# A helical minibinder against a Bacteroidota START-like domain

The starting design was a 78-residue minibinder that laid two helices across an acidic face of its target, a START-like domain-containing protein from Bacteroidota. No experiment stands behind the structures or binding outcomes described here; all are computed predictions.

Target sequence: MGKNKFITEFEINASQKMLFPYLSTASGLAQWFADDVNINEDKVYIFLWDGEEHRAKKASQRTNISVKFEFLPETEEDEGDPNYIELKLNVNELTQSVFIQITDYSDLDDPEEQQDLWENLVYSLKEILGA

Starting design: NLNLPPEPGETPKEYLLREEREKEKARYQEFMLEGKRFYLANKATMSEEEKQVYYEVRGEGRRRYRAISRALRALRAQ

On binder helix 1, Tyr28, Gln29 and Leu33 followed the target helix carrying Asn120, Tyr123 and Glu127. Further along, the binder's Lys36 hydrogen-bonded to the target backbone at Ala30, Ala34 and Asp35, while its Tyr39 and Lys43 held target Asp36. Helix 2 presented a row of arginines, with Arg58 and Arg62 meeting target Asp35, and Arg70 and Arg73 reaching the acidic patch around target Glu113.

## The target's Asn120 helix and Asp35 strand

With the K25R mutant, the prediction was that it bound the target better than the starting design. Lys25, on binder helix 1, had only grazed target Asn120, whereas arginine formed a salt bridge with target Glu119 and lay against Tyr123. Its longer reach and flat guanidinium group probably suited a site offering both a carboxylate and an aromatic ring. The binder's Gln29 and Leu33 also gained packing, and K25R was carried forward.

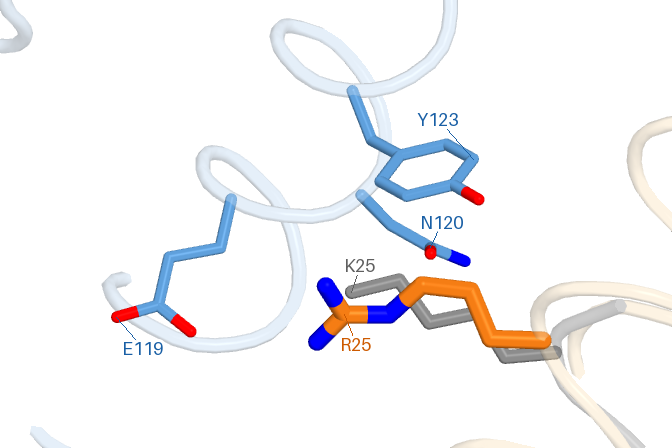
K25R, with the old side chain in gray, the new one in orange, and target Glu119, Asn120 and Tyr123 in blue. Throughout, dashed lines are the polar contacts of just the one model drawn; some don't hold up in repeat predictions, and the text doesn't count them.

For Y28Q, predicted binding held about steady against the best design so far. The binder's Tyr28 had rested on target Asn120 and hydrogen-bonded to it, while glutamine found no lasting partner. The bridge from binder Arg25 to target Glu119 also went. These losses did not explain the level result, and the mutation was not kept.

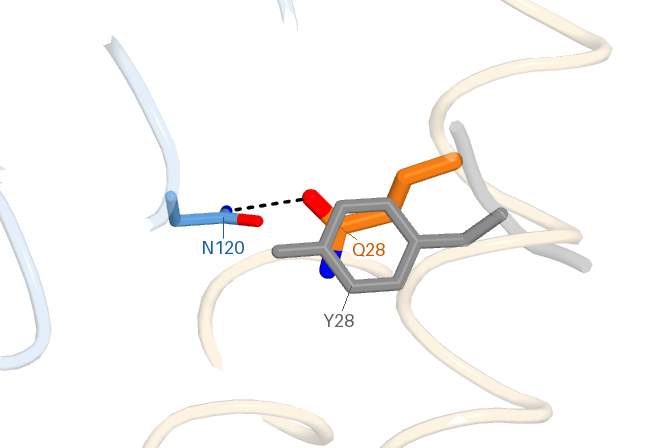
Y28Q beside target Asn120.

Set against the best design so far, K43A/Y54R was predicted to bind far more weakly. The binder's Lys43 had paired with target Asp36 and hydrogen-bonded to Asn38, and its Tyr54, on helix 2, had bonded to the backbone of target Asp35. The mutant could not be placed reliably, so its contacts were unknown. Losing either attachment to this strand could have been responsible.

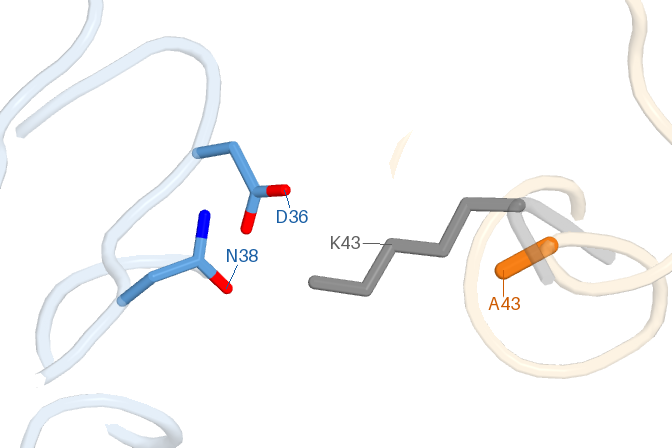
K43A near target Asp36 and Asn38, with the mutant laid onto the earlier design's pose.

Mutant Y28R showed a loss in computed affinity. Arginine only brushed target Asn120, where tyrosine had both packed and bonded, and binder Gln29 lost its hydrogen bond to that residue's backbone. Since glutamine had been tolerated at position 28, the cost probably came from introducing a long, charged side chain more than from removing the ring.

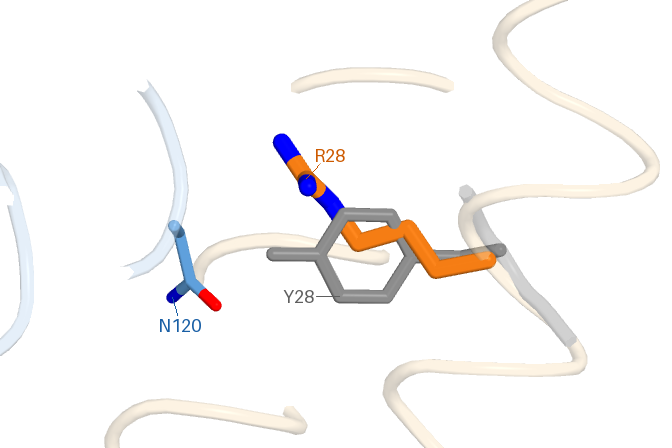
Y28R beside target Asn120.

Next came Q29W, modelled as a looser binder than the best design so far. The binder's Gln29 had hydrogen-bonded to target Ser124 and the Asn120 backbone. Tryptophan spread over target Tyr123, Ser124, Glu127 and Ile128 but made neither bond, and binder Lys36 let go of the target's Asp35 backbone. The bulky ring may have disturbed the seating of helix 1.

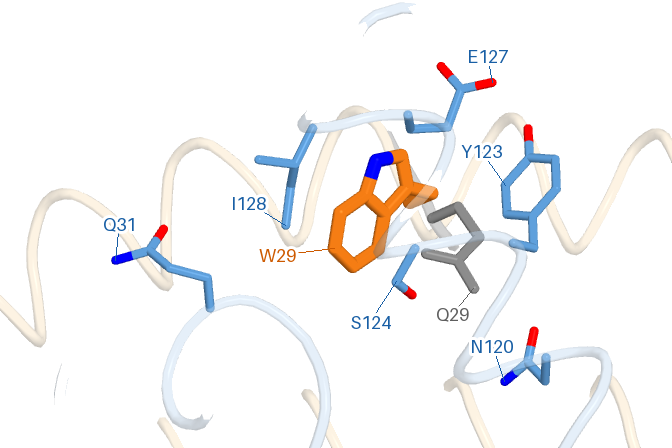
Q29W among target Gln31, Asn120, Tyr123, Ser124, Glu127 and Ile128.

As for Q29T, it was predicted to bind about as well as the best design so far. Threonine also gave up the glutamine's hydrogen bonds, but sat against target Tyr123 and Glu127 without changing contacts elsewhere. That made bulk the likelier problem with tryptophan. The design carrying K25R alone remained the reference.

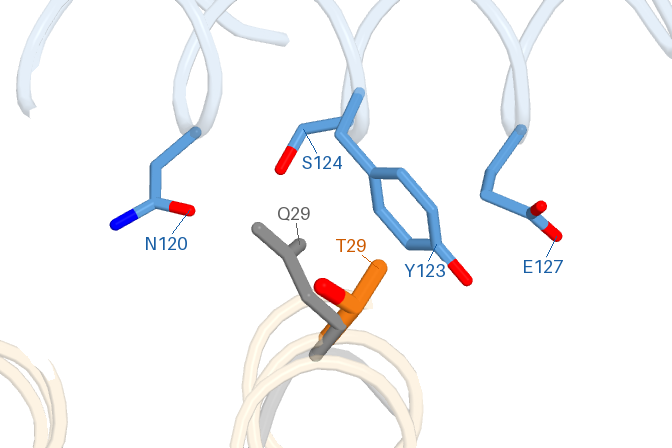
Q29T with target Asn120, Tyr123, Ser124 and Glu127.

With Y28F/Q29R, predicted binding improved greatly over the best design so far. The binder's Phe28 still lay on target Asn120, though without tyrosine's hydrogen bond, and its Arg29 bonded to Asn120 and leaned on target Tyr123, leaving Ser124. Binder Arg25 traded its Tyr123 contact for packing on Asn120 and a salt bridge to target Asp116, which also gained a hydrogen bond from binder Tyr65.

Extra positive charge plausibly suited this acidic helix, and removing the hydroxyl may have let neighboring side chains settle differently, but neither mutation could be credited alone. Both were carried forward with K25R.

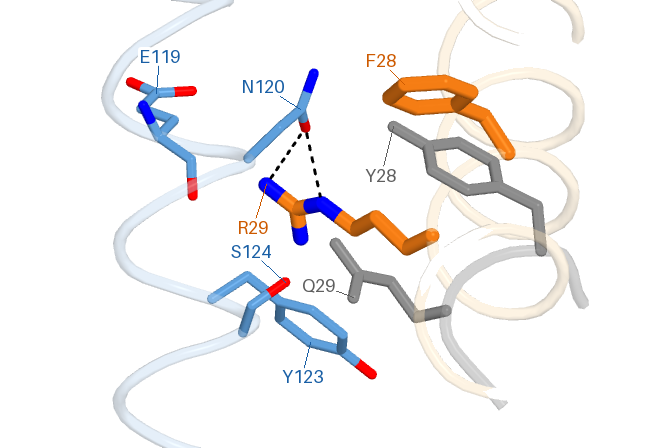
Y28F/Q29R facing target Glu119, Asn120, Tyr123 and Ser124.

Compared with this new best design, R29K/R73M was far inferior in modelled binding. The binder's Lys29 paired with target Glu127 instead of bonding to Asn120, and its Phe28 lost contact with Asn120 too. On helix 2, Met73 still touched target Glu112 but could not replace arginine's salt bridges to Asp110 and Glu112. Either change might have contributed, though keeping the charge at 29 had not preserved its contacts.

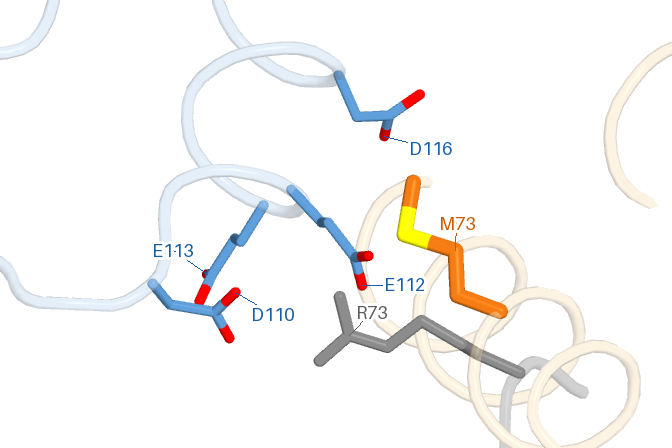
R73M near target Asp110, Glu112, Glu113 and Asp116.

Mutant F28Y/Y39G gave a large loss in predicted affinity. Beforehand, binder Phe28 had lain on target Asn120, and binder Tyr39 had packed against and hydrogen-bonded to target Asp36; afterward, no trustworthy arrangement of the complex emerged. Tyrosine at 28 had been compatible with earlier poses, so suspicion fell more on Gly39, which removed a contacting side chain and could have destabilized the helix.

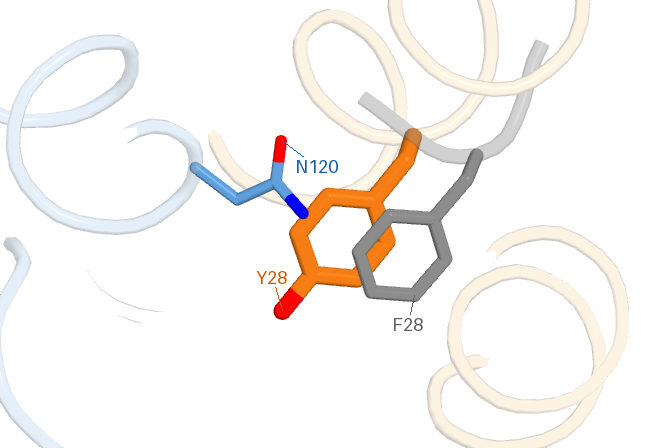
F28Y beside target Asn120, with the mutant laid onto the earlier design's pose.

## The N-terminal stretch of binder helix 1

For E24A, the prediction was much weaker binding than the best design so far. Neither glutamate nor alanine at this binder position made steady contact with the target. Next door, Arg25 stopped packing on target Asn120, while binder Leu40 gained a contact with target Ala30. Glu24 may have helped position its neighbor, but the contacts hardly accounted for so large an effect.

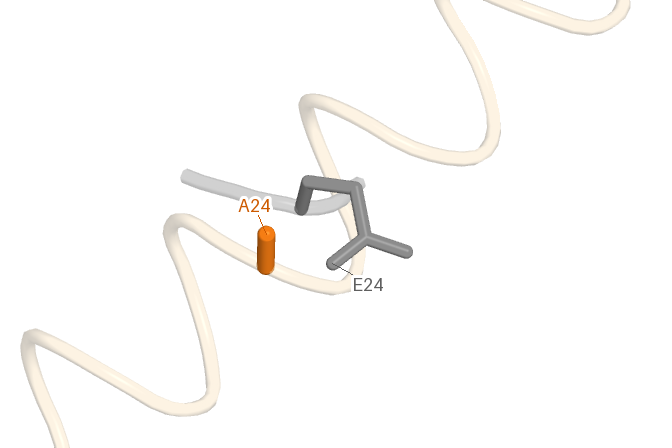
E24A, with no target residue close enough to be drawn.

With E24A/S69A, computed binding likewise deteriorated sharply against the best design so far. Position 24 again had no stable target partner, and Ala69 on helix 2 skimmed target Asp116 just as serine had. This time binder Arg25 lost its bridge to target Glu119. Because E24A was already costly alone, the pair said little about S69A.

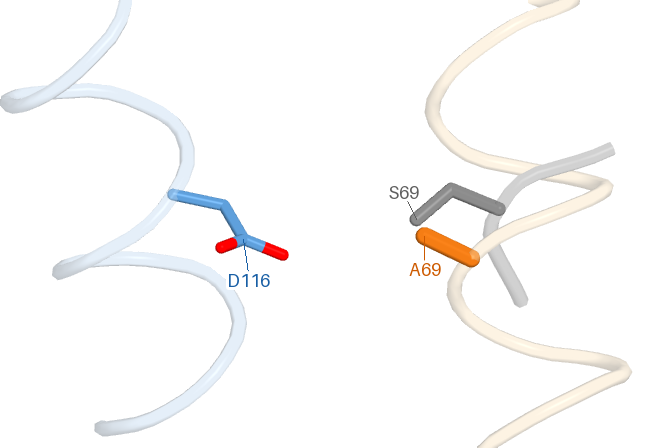
S69A beside target Asp116.

When R27A/R29Q was set against the best design so far, its predicted binding was far poorer. Binder position 27 had no persistent target contact before or after. Gln29 recovered its old bonds to target Ser124 and the Asn120 backbone, while binder Arg25 returned to target Tyr123, leaving Asp116 and Asn120. The binder's Phe28 also came off Asn120. This suggested that Arg29 supported the rearranged cluster, although a contribution from R27A could not be excluded.

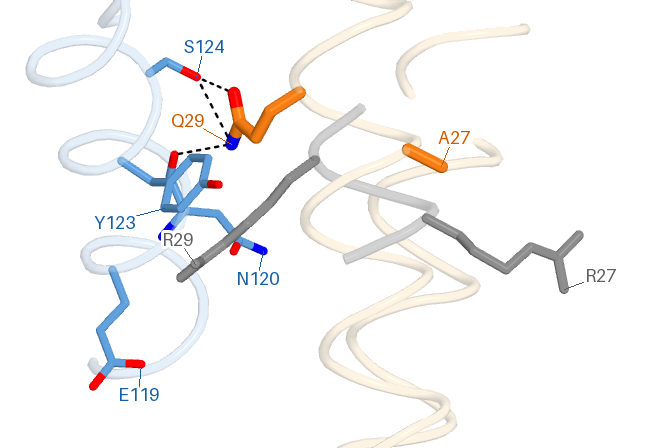
R27A/R29Q with target Glu119, Asn120, Tyr123 and Ser124.

Mutant E19L showed a steep drop in modelled affinity. Neither side chain engaged the target steadily, yet the binder's Arg25 and Phe28 lost their packing on target Asn120, and its Tyr55 left target Leu48. New contacts at target Ala30, Asp35 and Asp36 apparently did not compensate. The effect was presumably indirect, perhaps through charge pairing within the binder.

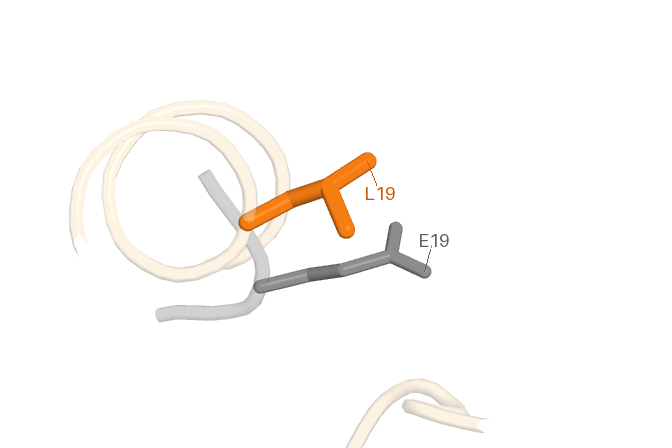
E19L, with no target residue near enough to appear.

Then came E20A, predicted to be a far looser binder than the best design so far. Again, neither residue had a lasting target contact, but binder Arg25 lost its hold on target Asp116, Glu119 and Asn120. The binder's Glu30 gained a hydrogen bond to target Tyr123 while approaching the like charge of Glu127. Making the binder more positive was evidently not enough, even against an acidic surface.

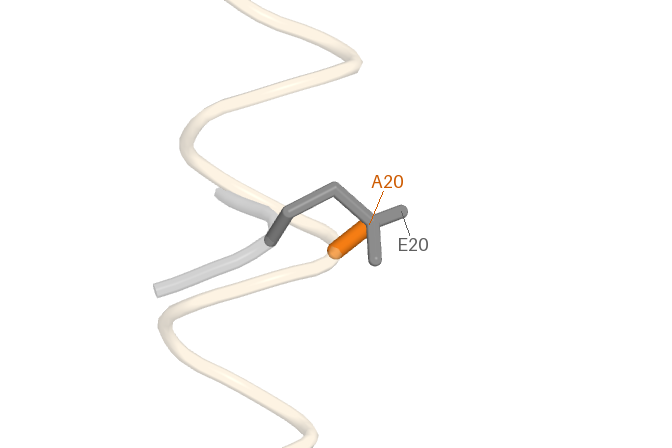
E20A, with the old binder laid onto the new pose and no target residue close enough to be drawn.

## The backbone site and the flanking acidic patches

In the case of K36F/Y55H, the mutant was expected to bind far worse than the best design so far. Phenylalanine could not donate the hydrogen bonds that binder Lys36 had made to the target backbone at Ala30, Ala34 and Asp35, and in a shifted pose it lay against target Tyr123 and Glu127. On helix 2, His55 kept none of tyrosine's packing on target Asp35 and Leu48. Either loss could have let the binder slide.

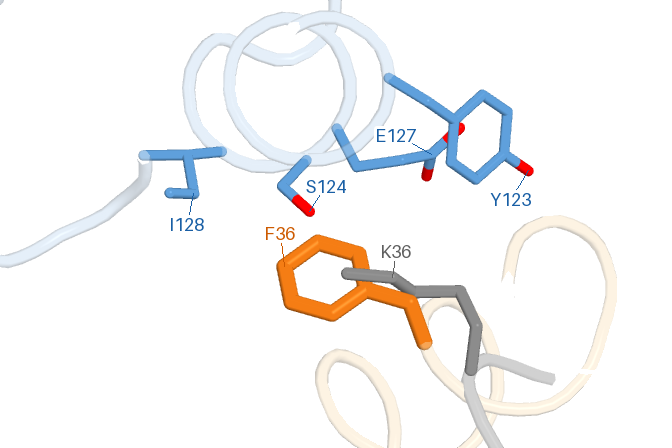
K36F with target Tyr123, Ser124, Glu127 and Ile128, the old binder laid onto the new pose.

With R73H, predicted binding stayed roughly level with the best design so far. The binder's Arg73 had bridged to target Asp110 and Glu112, whereas histidine scarcely reached Glu112. Salt bridges at an interface's rim often add little because water competes for them, which may have applied here. The mutation was not kept, but it hinted that R29K had been the more costly half of R29K/R73M.

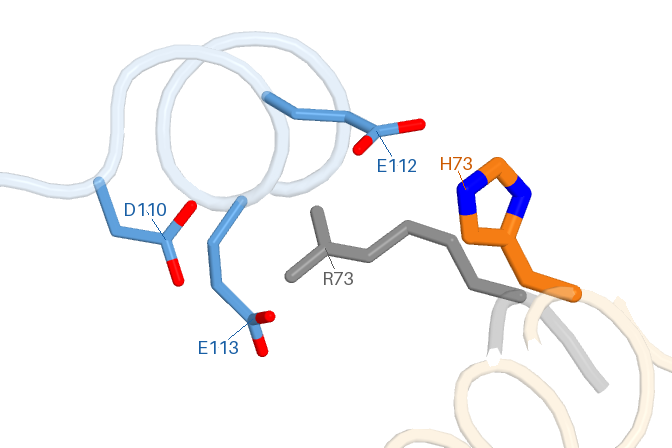
R73H near target Asp110, Glu112 and Glu113.

Against the best design so far, Y39F/R58M was far inferior in computed binding. The binder's Phe39 stayed against target Asp36 but lacked the hydroxyl to bond with it, and its Met58 made only glancing contact with target Asp35, where arginine had formed a salt bridge. Binder Arg25 also lost its partners. The target's aspartates seemed to need polar partners, though the two mutations were not separated.

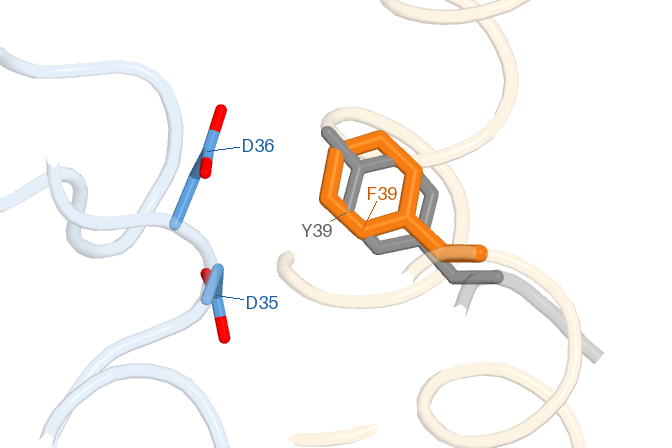
Y39F beside target Asp35 and Asp36.

Mutant R66L/R70V brought a large loss in predicted affinity. Both arginines, on binder helix 2, had paired with target Glu113. Leu66 instead nestled against target Glu113 and Leu117, while Val70 had no steady partner, and binder Arg25 again lost its contacts. The added nonpolar packing probably could not make up for the lost charge pairing.

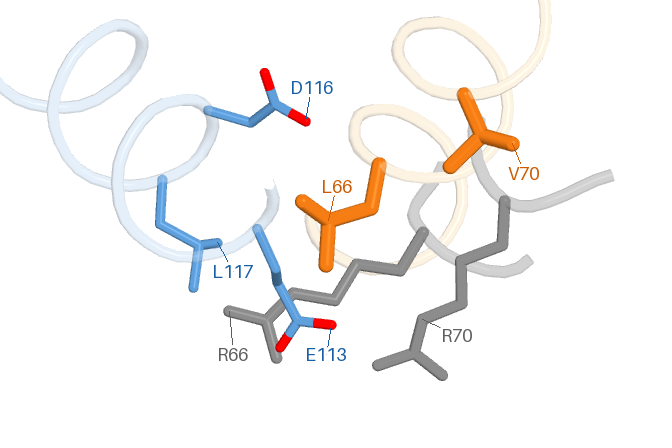
R66L/R70V facing target Glu113, Asp116 and Leu117.

## The interface as a whole

The best design overall was K25R/Y28F/Q29R, which had a confidently modelled interface and was predicted to bind far better than the start.

Final design: NLNLPPEPGETPKEYLLREEREKERARFREFMLEGKRFYLANKATMSEEEKQVYYEVRGEGRRRYRAISRALRALRAQ

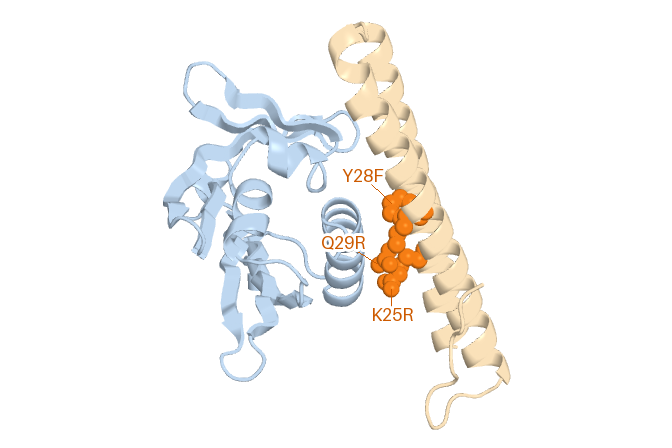
The final complex, with the target in pale blue, the binder in pale orange, and the side chains of K25R/Y28F/Q29R as orange spheres.

The predictions favored a binder that gathered side chains around target Asn120: arginine at 25 to reach target Asp116 and Glu119, together with phenylalanine at 28 and arginine at 29. Around target Asp35 and Asp36, they favored keeping the binder's hydrogen-bond donors Lys36 and Tyr39, its positive charges at 43 and 58, and its tyrosines at 54 and 55. Arginines at binder positions 66 and 70 suited target Glu113. The evidence for these flanking positions came from paired mutations, so their individual weights remained uncertain, while position 73 tolerated histidine.

The predictions argued against arginine at binder position 28, tryptophan at 29, and nonpolar replacements for the side chains holding the target's Asp35, Asp36, Glu113 and exposed backbone. They also favored leaving the binder's Glu19, Glu20 and Glu24 in place, even though none made steady contact with the target.